# Reading an antibody interface on a putative pterin-4-alpha-carbinolamine dehydratase

An arginine at the end of a helix stands out in this site, with a proline-containing loop just beyond it and a run of acidic residues on a neighboring helix. It belongs to a putative pterin-4-alpha-carbinolamine dehydratase from Psychroserpens, and the binder is an antibody Fv. Nothing here is measured experimentally: the structures and binding effects are all computational predictions.

Target sequence: MGLLTDENIEKRLLRFPDWEHRNNTLYAEFEFDNFKDCFSAMSRIAFECEAQGHHPDWTNVYNMLKISLSTHDENGVTEKDFKLADAIEAIVEVEE

Starting Fv: VH: QVQLQQSDAELVKPGASVKISCKASGYTVNSLYMHWAKQKPEQGLEWIGYIHTSKGKTKYNEKFKGKATLTADKSSSTAYMQLNSLTSEDSAVYFCKRHKSDHWGQGTTLTVSS VL: DIQMTQSPASLSVSVGETVTITCRASENVVGYVAWYQQKQGKSPQLLVYANNKRADGVPSRFSGSGSGTQYSLKINSLQSEDFGSYYCQHILELPLTFGGGTRLEIK

Co-folded model of the target and the binder:
């Protein structure tokens, strides 16, 4: 899977309202009710990252999680980034 | 466990408006999208649009712009779809569905007749 | 808009047989295809997502496959509880279009 064009990225982002194309990455911020819920989500995301072999650049401060996705080998956004974004949204949406 | 409960079936006259509700119960997290779909017996399923229930952001299938208006009340975990200027073509079962998980409402039957 | 052309529209088969339902997308959907089962009077239920991943609790006799513009749902060793309607859907980009459906009748 190769580098996506800016046009294709923007079309795909229409179904990802929490994400934007920023600095050659897919970027999102998620606010949780508390640190425990944020960390639980991060833990589940980490397992998915290992399963896909694709990892985010991310920052957590208390209940905030900031995520940037890109494919370093391609120097931009590829299908791998959208595949991981889909999985992240599923994890953030799911109740425990 | 998450469940989606939709409002009861509606029988309405042409030209009226109706507002269908979809209440989520169970545990929720911040990023929730609620999708809506229309199903007529012979035409199958059509995607109407979605709403981000906490941020209010919406997207619509162009076919339903002007027909459907999606809103949400975060405090009650309820999404709404208003259908305006009803005609017999709007008679269908309408479903709500969560974005990523396989949670569908039970469906709301709308019958538009004179 | 990306269209999903589903076939066959209906099918009558015996328990124990193998069934294949197909969807053709008007554009490459890159494996962003879901399959649903719907019983009469009920809401749809997810069988397969992301082309070939079974949803939790779905029997292994259901499998999805495909790439590019062509996708299939296969049901091995059909059971009596499998009758109903089946729909594909792409989720690559908006609008999220469904196939026309396949009614599966058990002989």
């Amino acid at each position: 899977m190769g580098l996506l064009t800016d046009e294709n990225i923007e079309k795909r982002l229409l179904r990802f309202p929490d994400w934007e194309h920023r600095n050659n990455t897919l970027y999102a911020e998620f606010e949780f009710d508390n640190f425990k819920d944020c960390f639980s989500a991060m833990s589940r995301i980490a397992f998915e990252c290992e399963a896909q072999g694709h990892h985010p650049d991310w920052t957590n401060v208390y209940n905030m999680l900031k995520i940037s996705l890109s494919t370093h080998d391609e120097n931009g956004v590829t299908e791998k980034d959208f595949k991981l974004a889909d999985a992240i949204e599923a994890i953030v949406e799911v109740e425990e | 466990q998450v469940q989606l409960q939709q409002s009861d079936a509606e029988l309405v006259k042409p030209g009226a408006s109706v507002k269908i509700s979809c209440k989520a119960s169970g545990y929720t997290v911040n990023s929730l999208y609620m999708h809506w779909a229309k199903q007529k017996p012979e035409q199958g399923l059509e995607w109407i649009g979605y709403i981000h229930t906490s941020k209010g952001k919406t997207k619509y299938n162009e076919k339903f712009k002007g027909k459907a208006t999606l809103t949400a009340d975060k405090s009650s975990s309820t999404a709404y779809m208003q259908l305006n200027s009803l005609t017999s073509e709007d008679s269908a079962v309408y479903f709500c569905k969560r974005h990523k998980s396989d949670h569908w409402g039970q469906g709301t039957t709308l019958t538009v007749s004179s | 808009d990306i269209q999903m052309t589903q076939s066959p529209a209906s099918l009558s088969v015996s328990v124990g047989e193998t069934v294949t339902i197909t969807c053709r997308a008007s554009e490459n959907v890159v494996g962003y295809v879901a399959w649903y089962q719907q019983k009469q009077g009920k809401s749809p239920q997810l069988l397969v997502y992301a082309n070939n991943k079974r949803a939790d609790g779905v029997p292994s006799r259901f499998s999805g496959s495909g790439s590019g513009t062509q996708y299939s749902l296969k049901i091995n060793s059909l059971q009596s509880e499998d009758f109903g309607s089946y729909y594909c859907q792409h989720i690559l980009e908006l609008p999220l279009t469904f196939g026309g459906g396949t009614r599966l009748e058990i002989k």

That arginine is the target's R15. Antibody residues are marked HC (heavy chain) or LC (light chain), and unmarked residues belong to the target. Numbering runs sequentially along each chain rather than following an antibody scheme. Each variant is built on and compared with the baseline, meaning the best design so far.

## The D18 loop and E93

Variant 1 combines HC S31E in CDR-H1 with LC L94Y in CDR-L3, and predicted binding is greatly reduced. The serine hydrogen-bonds to D18 and touches F30, while the leucine rests against L14 and R15. The variant cannot be placed reliably on the target. Repulsion between glutamate and D18, or crowding by tyrosine, could be responsible, but the pair cannot be separated.

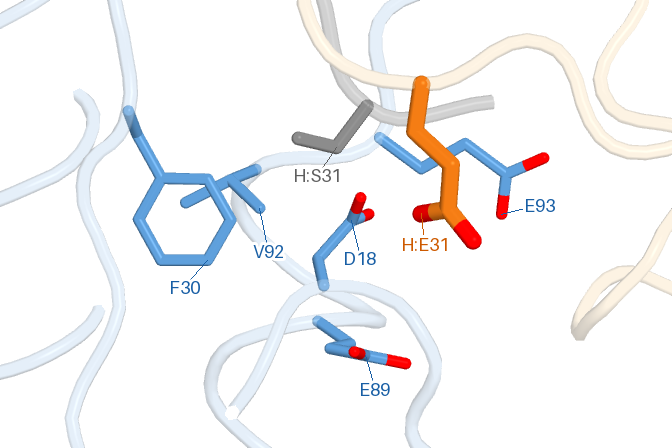
HC S31E near D18, F30 and E93, with the old side chain gray, the new one orange and target residues blue. Each close-up shows one of several predicted models, with close polar atoms joined by dashes; some don't hold up in repeat predictions, and the text doesn't count them.

Variant 2 makes HC H52N in CDR-H2, for a large predicted loss. The histidine hydrogen-bonds to D18, and with asparagine there is no dependable model of the complex. Asparagine can donate hydrogen bonds too, so the ring's reach or flat surface may be what matters.

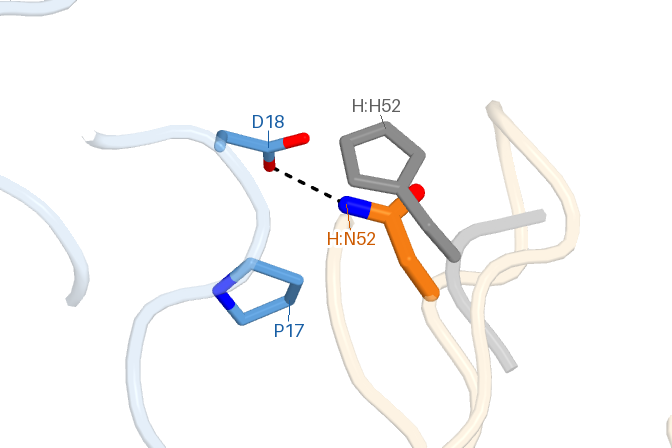
HC H52N beside the target's P17 and D18.

With HC R98T in CDR-H3, variant 3, predicted affinity rises. The arginine lies against E93 and hydrogen-bonds to its backbone, whereas threonine only grazes it. Giving up contacts does not explain a gain, though a compact side chain might let the loop settle more comfortably. HC T98 enters the baseline.

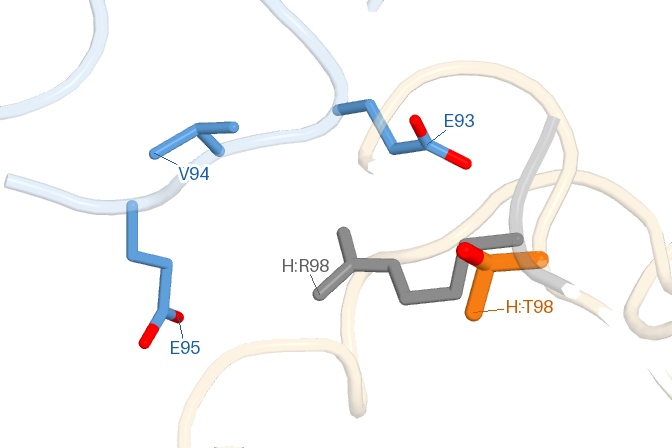
HC R98T with the target's E93, V94 and E95.

## The L14 backbone and the E79 face

Variant 4 pairs HC Y50L in CDR-H2 with LC L96T in CDR-L3 and is inferior by the score. The tyrosine hydrogen-bonds to the L14 backbone and leans on P17, but leucine has no hydroxyl and hardly reaches the proline. LC T96 loses the old leucine's faint contact with R15. Hydrogen bonds from HC Y33 to E89 and from LC L92 to the R12 backbone also disappear.

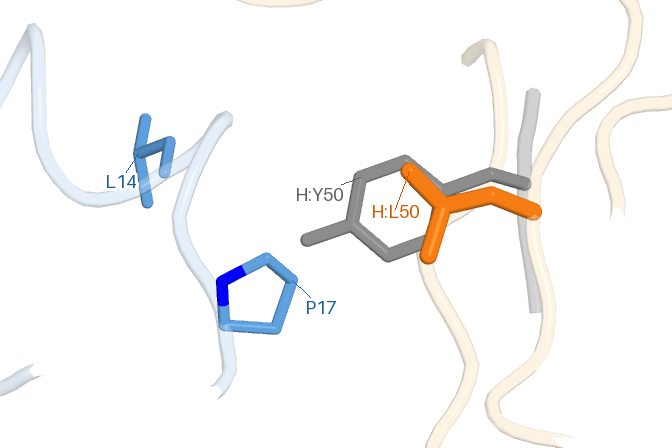
HC Y50L next to the target's L14 and P17.

Variant 5 tries HC Y50I alone, and predicted affinity falls sharply. The L14 hydrogen bond goes again, and P17 is only brushed. HC H52 also comes away from P17, and LC Y32 and LC L92 lose their hydrogen bonds to R12. Both aliphatic replacements suggest that the tyrosine's length and hydroxyl help position the whole Fv.

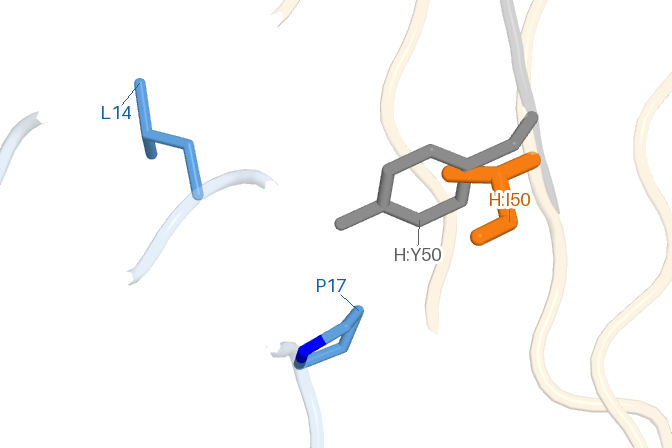
HC Y50I shown with the target's L14 and P17.

HC K59F in CDR-H2 and LC Y32S in CDR-L1 make up variant 6, a predicted loss. Phenylalanine sits against L14 more fully than the lysine does. Serine, however, keeps none of the tyrosine's contacts, which include hydrogen bonds to R12 and E79. New salt bridges from LC K53 to E48 and from LC E93 to R12 do not compensate. Shortening LC position 32 is the likelier cost, although it is not tested alone.

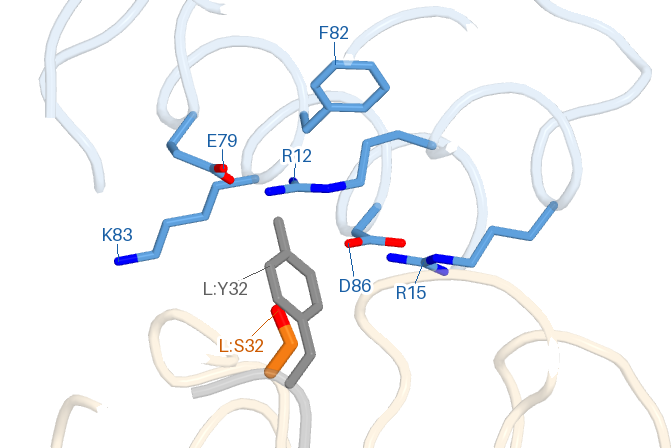
LC Y32S facing the target's R12, R15, E79 and F82.

## CDR-H3 and CDR-H1 along the acidic helix

In variant 7, HC S31T comes with HC H99E in CDR-H3, and predicted binding is improved. Threonine contacts F30 and V92, where the baseline's serine merely skims E93. The glutamate trades histidine's hydrogen bond to E89 for a salt bridge with R15 and keeps the backbone hydrogen bond to E93. It also sits near the like charges of D86 and E89, so the new packing and salt bridge together may outweigh some repulsion. Both replacements carry forward.

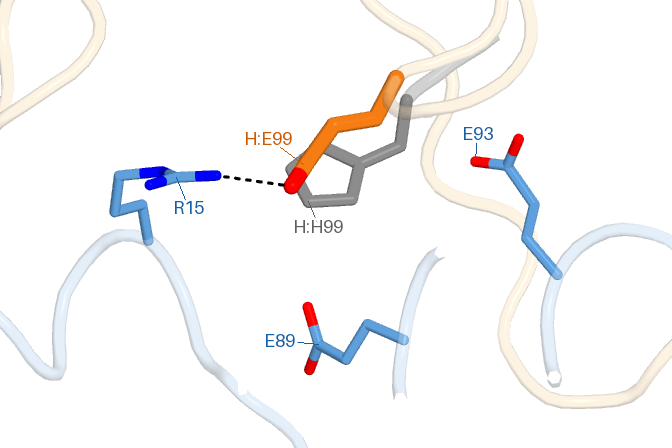
HC H99E among the target's R15, E89 and E93.

Variant 8 introduces HC S101I in CDR-H3, and predicted affinity falls. Serine hydrogen-bonds to E93 through both backbone and side chain. Isoleucine keeps only the backbone bond while adding contact with V94, and HC E99 loses its own backbone bond to E93. The hydroxyl appears more useful beside this carboxylate than extra hydrophobic surface.

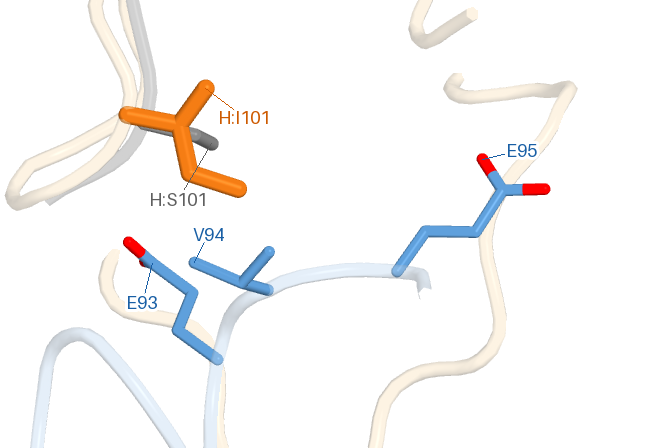
HC S101I alongside the target's E93, V94 and E95.

HC T98H, variant 9, gives a predicted loss. Neither side chain does more than graze E93, and the differences lie elsewhere: HC T31 leaves F30 and V92, and HC Y33 loses its packing against D18. As with arginine, a larger residue here may unsettle its neighbors.

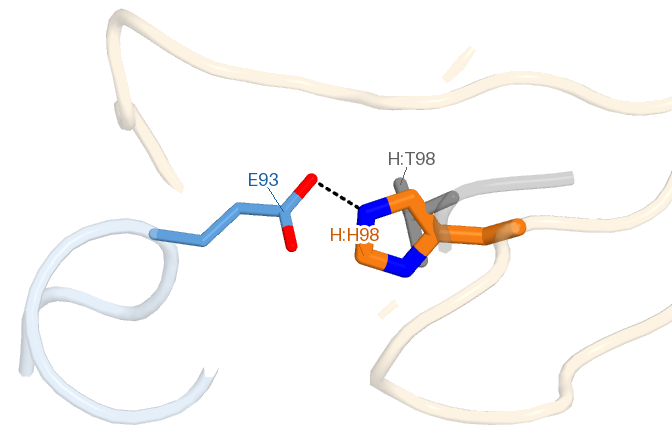
HC T98H near the target's E93.

For variant 10, HC N30H in CDR-H1 plus LC L92E in CDR-L3, predicted binding is reduced by a wide margin. In the baseline, the asparagine hydrogen-bonds to the backbone of the target's E31, and the leucine lies against R12 with a backbone hydrogen bond to it. Glutamate might seem a natural partner for R12, but no trustworthy pose emerges to show which replacement causes the trouble.

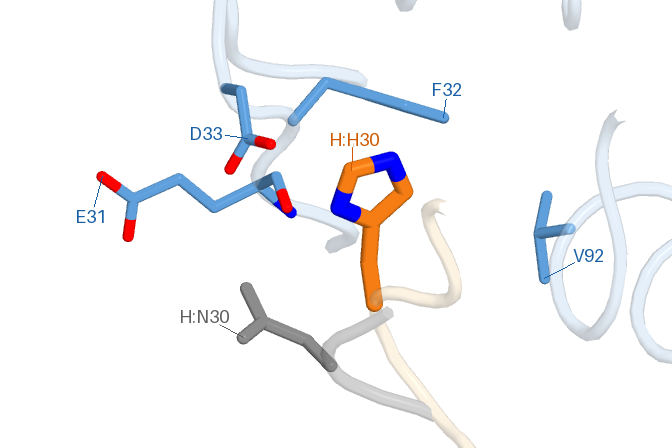
HC N30H by the target's E31, F32, D33 and V92.

Variant 11 installs two prolines, HC V29P in CDR-H1 and HC T98P, and is inferior by the score. The valine's contacts with E93 and E95 vanish, and neither proline stays in touch with the target. HC E99 and HC S101 also lose their hydrogen bonds to E93. Proline restricts the backbone and lacks an amide hydrogen, so either replacement could be reshaping its loop.

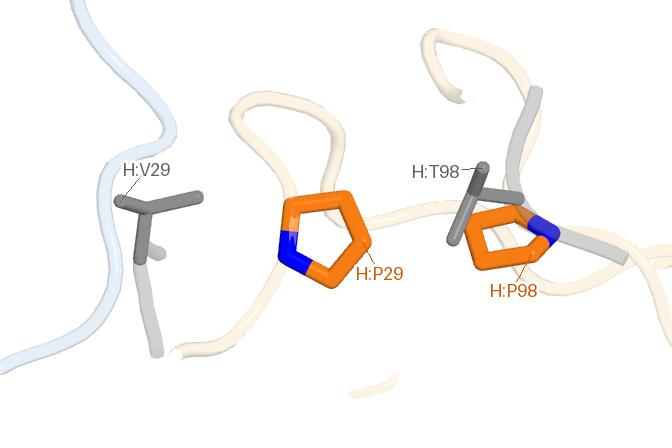
HC V29P and HC T98P, with the old binder laid onto the new pose and no target residue close enough to draw.

## The two helical faces and the P17 loop

Variant 12 brings together HC H52Y and LC E93F in CDR-L3, for a predicted gain. Tyrosine retains histidine's P17 contact and D18 hydrogen bond, and adds packing against D18. Phenylalanine gives up a salt bridge with K11 to lie across N8, K11 and R12. Lysine and arginine have long hydrocarbon stems, which can make a good bed for a ring. HC Y33 gains a hydrogen bond to the R15 backbone, although HC V29 and HC T31 lose packing. The pair shares the credit and joins the baseline.

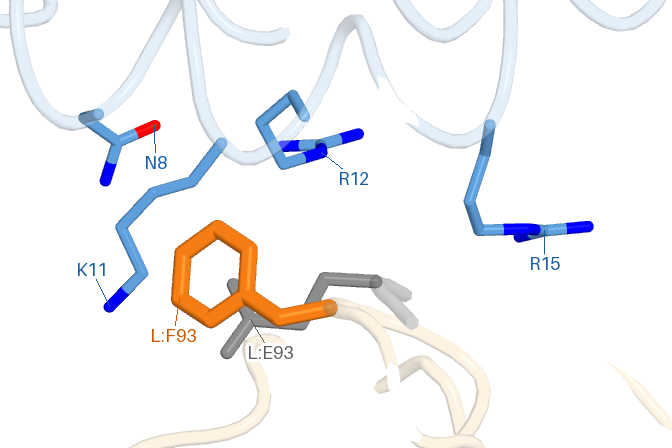
LC E93F against the target's N8, K11, R12 and R15.

Variant 13, HC T31K with LC Y32W, is superior by the score. HC position 31 is marginal before and after, with threonine grazing E93 and lysine grazing D18 and F30. Tryptophan drops the tyrosine's contacts with R12, but still hydrogen-bonds to E79 and spreads over F82, K83 and D86. LC V30 and LC L96 gain packing against E79 and R15 respectively, while HC Y33 lets go of E89. Both replacements are kept.

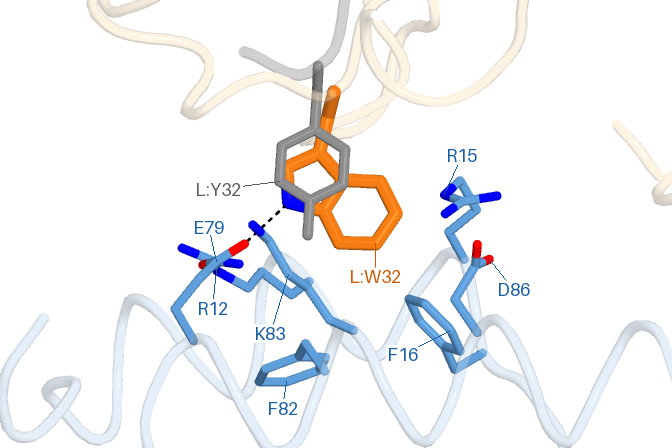
LC Y32W with the target's R12, E79, F82, K83 and D86.

With HC Y33W in CDR-H1 and HC K100I in CDR-H3, variant 14, predicted affinity falls steeply. The tyrosine hydrogen-bonds to the R15 backbone and touches P17. The lysine, despite being close to R15's positive charge, forms a salt bridge with D86 and runs along E89, A90 and E93. No reliable complex is found for the variant. Losing either the hydroxyl or the charge could explain that, as could the bulk of tryptophan.

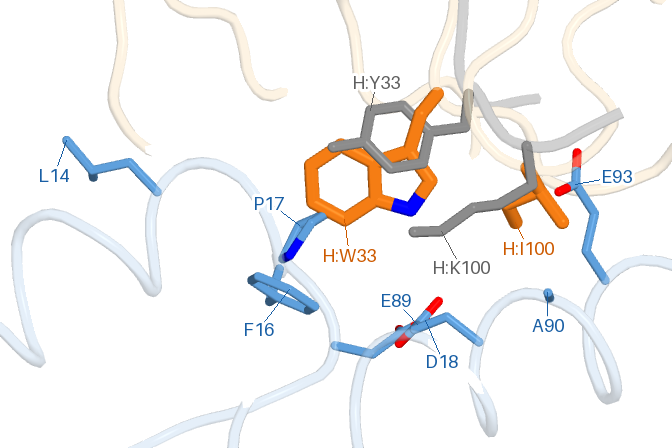
HC K100I and HC Y33W laid onto the earlier design's pose, near the target's P17, D18, E89 and E93.

Variant 15 changes the framework with LC Y49Q and adds LC F93D, and predicted binding is reduced. Glutamine loses the tyrosine's hydrogen bond to D86. Aspartate forms salt bridges with K11 and R12, but of the three residues under the phenylalanine it packs only against K11. Exposed salt bridges compete with water and may not repay the lost coverage, though the missing D86 bond could account for the result too.

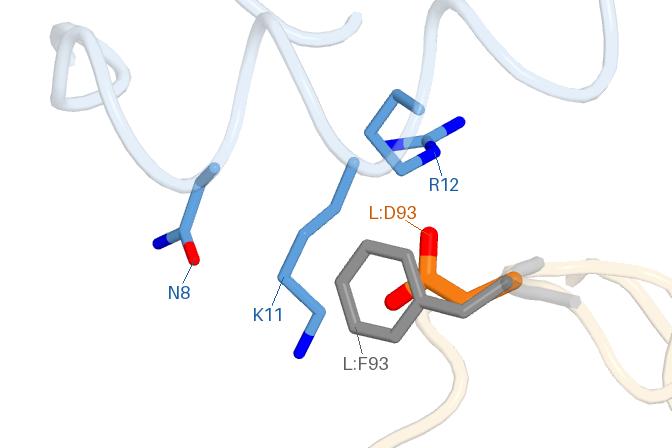
LC F93D beside the target's N8, K11 and R12.

Variant 16 is the single reversion LC W32Y, and it brings a predicted loss. Tyrosine still touches and hydrogen-bonds to E79, but no longer covers F82, K83 and D86. LC L96 loses R15, while HC Y33 regains its E89 hydrogen bond. This isolates a benefit from tryptophan, most plausibly the wider reach of its indole.

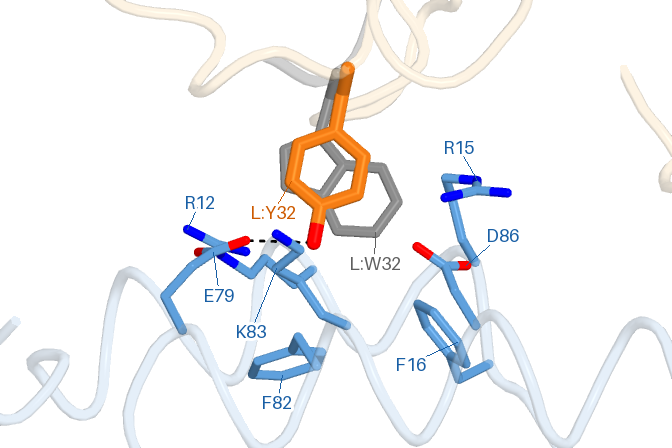
LC W32Y across from the target's E79, F82, K83 and D86.

Variant 17 places HC Y52W and HC K57M in CDR-H2, and predicted binding is essentially unchanged. Tryptophan still covers P17 and D18 but lacks the D18 hydrogen bond. Methionine stays against P17 without lysine's hydrogen bond to its backbone. Gains elsewhere may offset this, as HC V2 meets V94, and HC G26 and HC T28 form backbone hydrogen bonds with E95 and E93 respectively. The baseline stays as it is.

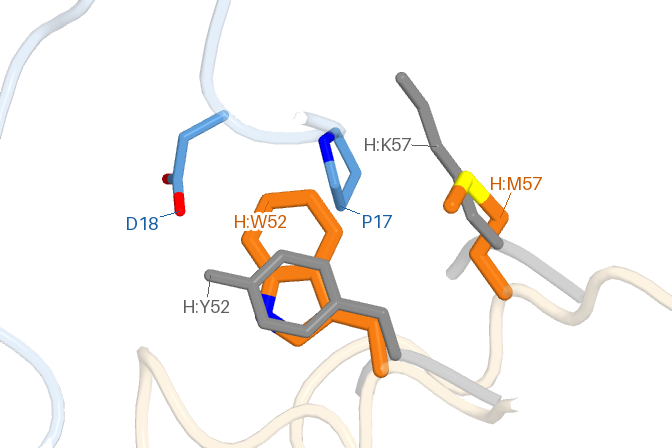
HC Y52W and HC K57M around the target's P17 and D18.

Variant 18 combines HC Y52K with LC F93D, and predicted affinity falls. Lysine forms a salt bridge with D18 and aspartate forms one with K11, but the packing of both rings is gone. Even a further salt bridge from HC K57 to D18 does not rescue the variant. Neither replacement is isolated, yet together they suggest that these surfaces value coverage over charge pairing.

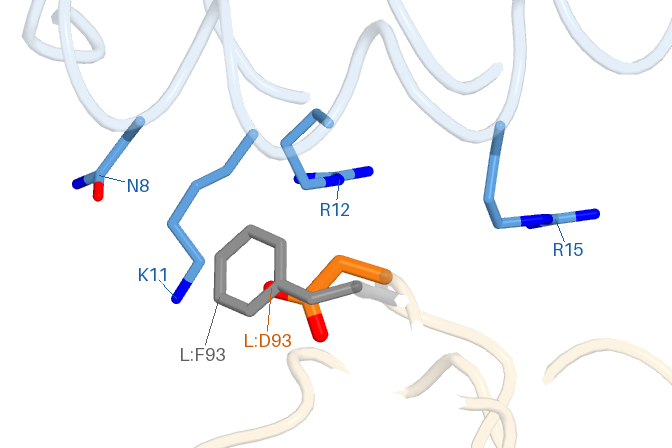
LC F93D with the target's N8, K11, R12 and R15.

## What the site wants

The best design is variant 13, which carries HC S31K, HC H52Y, HC R98T, HC H99E, LC Y32W and LC E93F relative to the start. Its predicted binding is greatly improved, and its interface is modelled with confidence.

Final Fv: VH: QVQLQQSDAELVKPGASVKISCKASGYTVNKLYMHWAKQKPEQGLEWIGYIYTSKGKTKYNEKFKGKATLTADKSSSTAYMQLNSLTSEDSAVYFCKTEKSDHWGQGTTLTVSS VL: DIQMTQSPASLSVSVGETVTITCRASENVVGWVAWYQQKQGKSPQLLVYANNKRADGVPSRFSGSGSGTQYSLKINSLQSEDFGSYYCQHILFLPLTFGGGTRLEIK

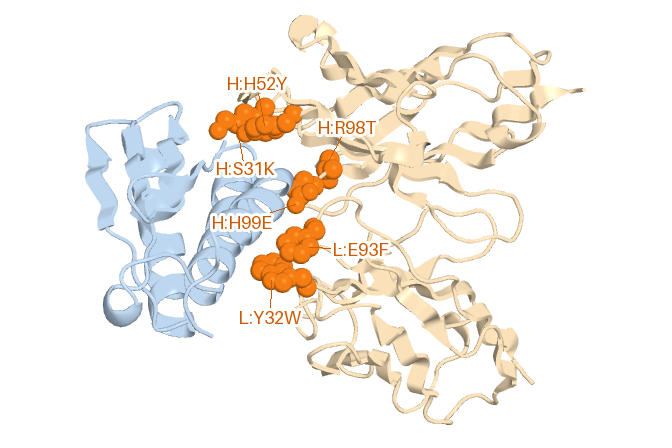
The whole final complex, with the target pale blue, the binder pale orange and side chains that differ from the start as orange spheres.

The predictions favor aromatic coverage combined with well-placed hydrogen bonds. The clearest single-replacement support is for LC W32 over E79, F82, K83 and D86, and for HC Y50 reaching the L14 backbone. Paired replacements also point to a large ring at HC position 52 against P17 and D18, and to LC F93 across N8, K11 and R12.

In the final model, R15 is held by a salt bridge from HC E99, a hydrogen bond from HC Y33 to its backbone, and contacts from LC I91 and LC L96. HC K100 and LC Y49 supply a positive charge and a hydroxyl for D86, although neither is tested alone. Near E93, the predictions prefer small polar residues, threonine at HC position 98 and serine at HC position 101.

They argue against aliphatic side chains at HC position 50, asparagine at HC position 52, bulk at HC position 98 and the paired prolines in the heavy-chain loops. They also discourage giving up a well-seated ring simply because a charged target residue offers a salt bridge.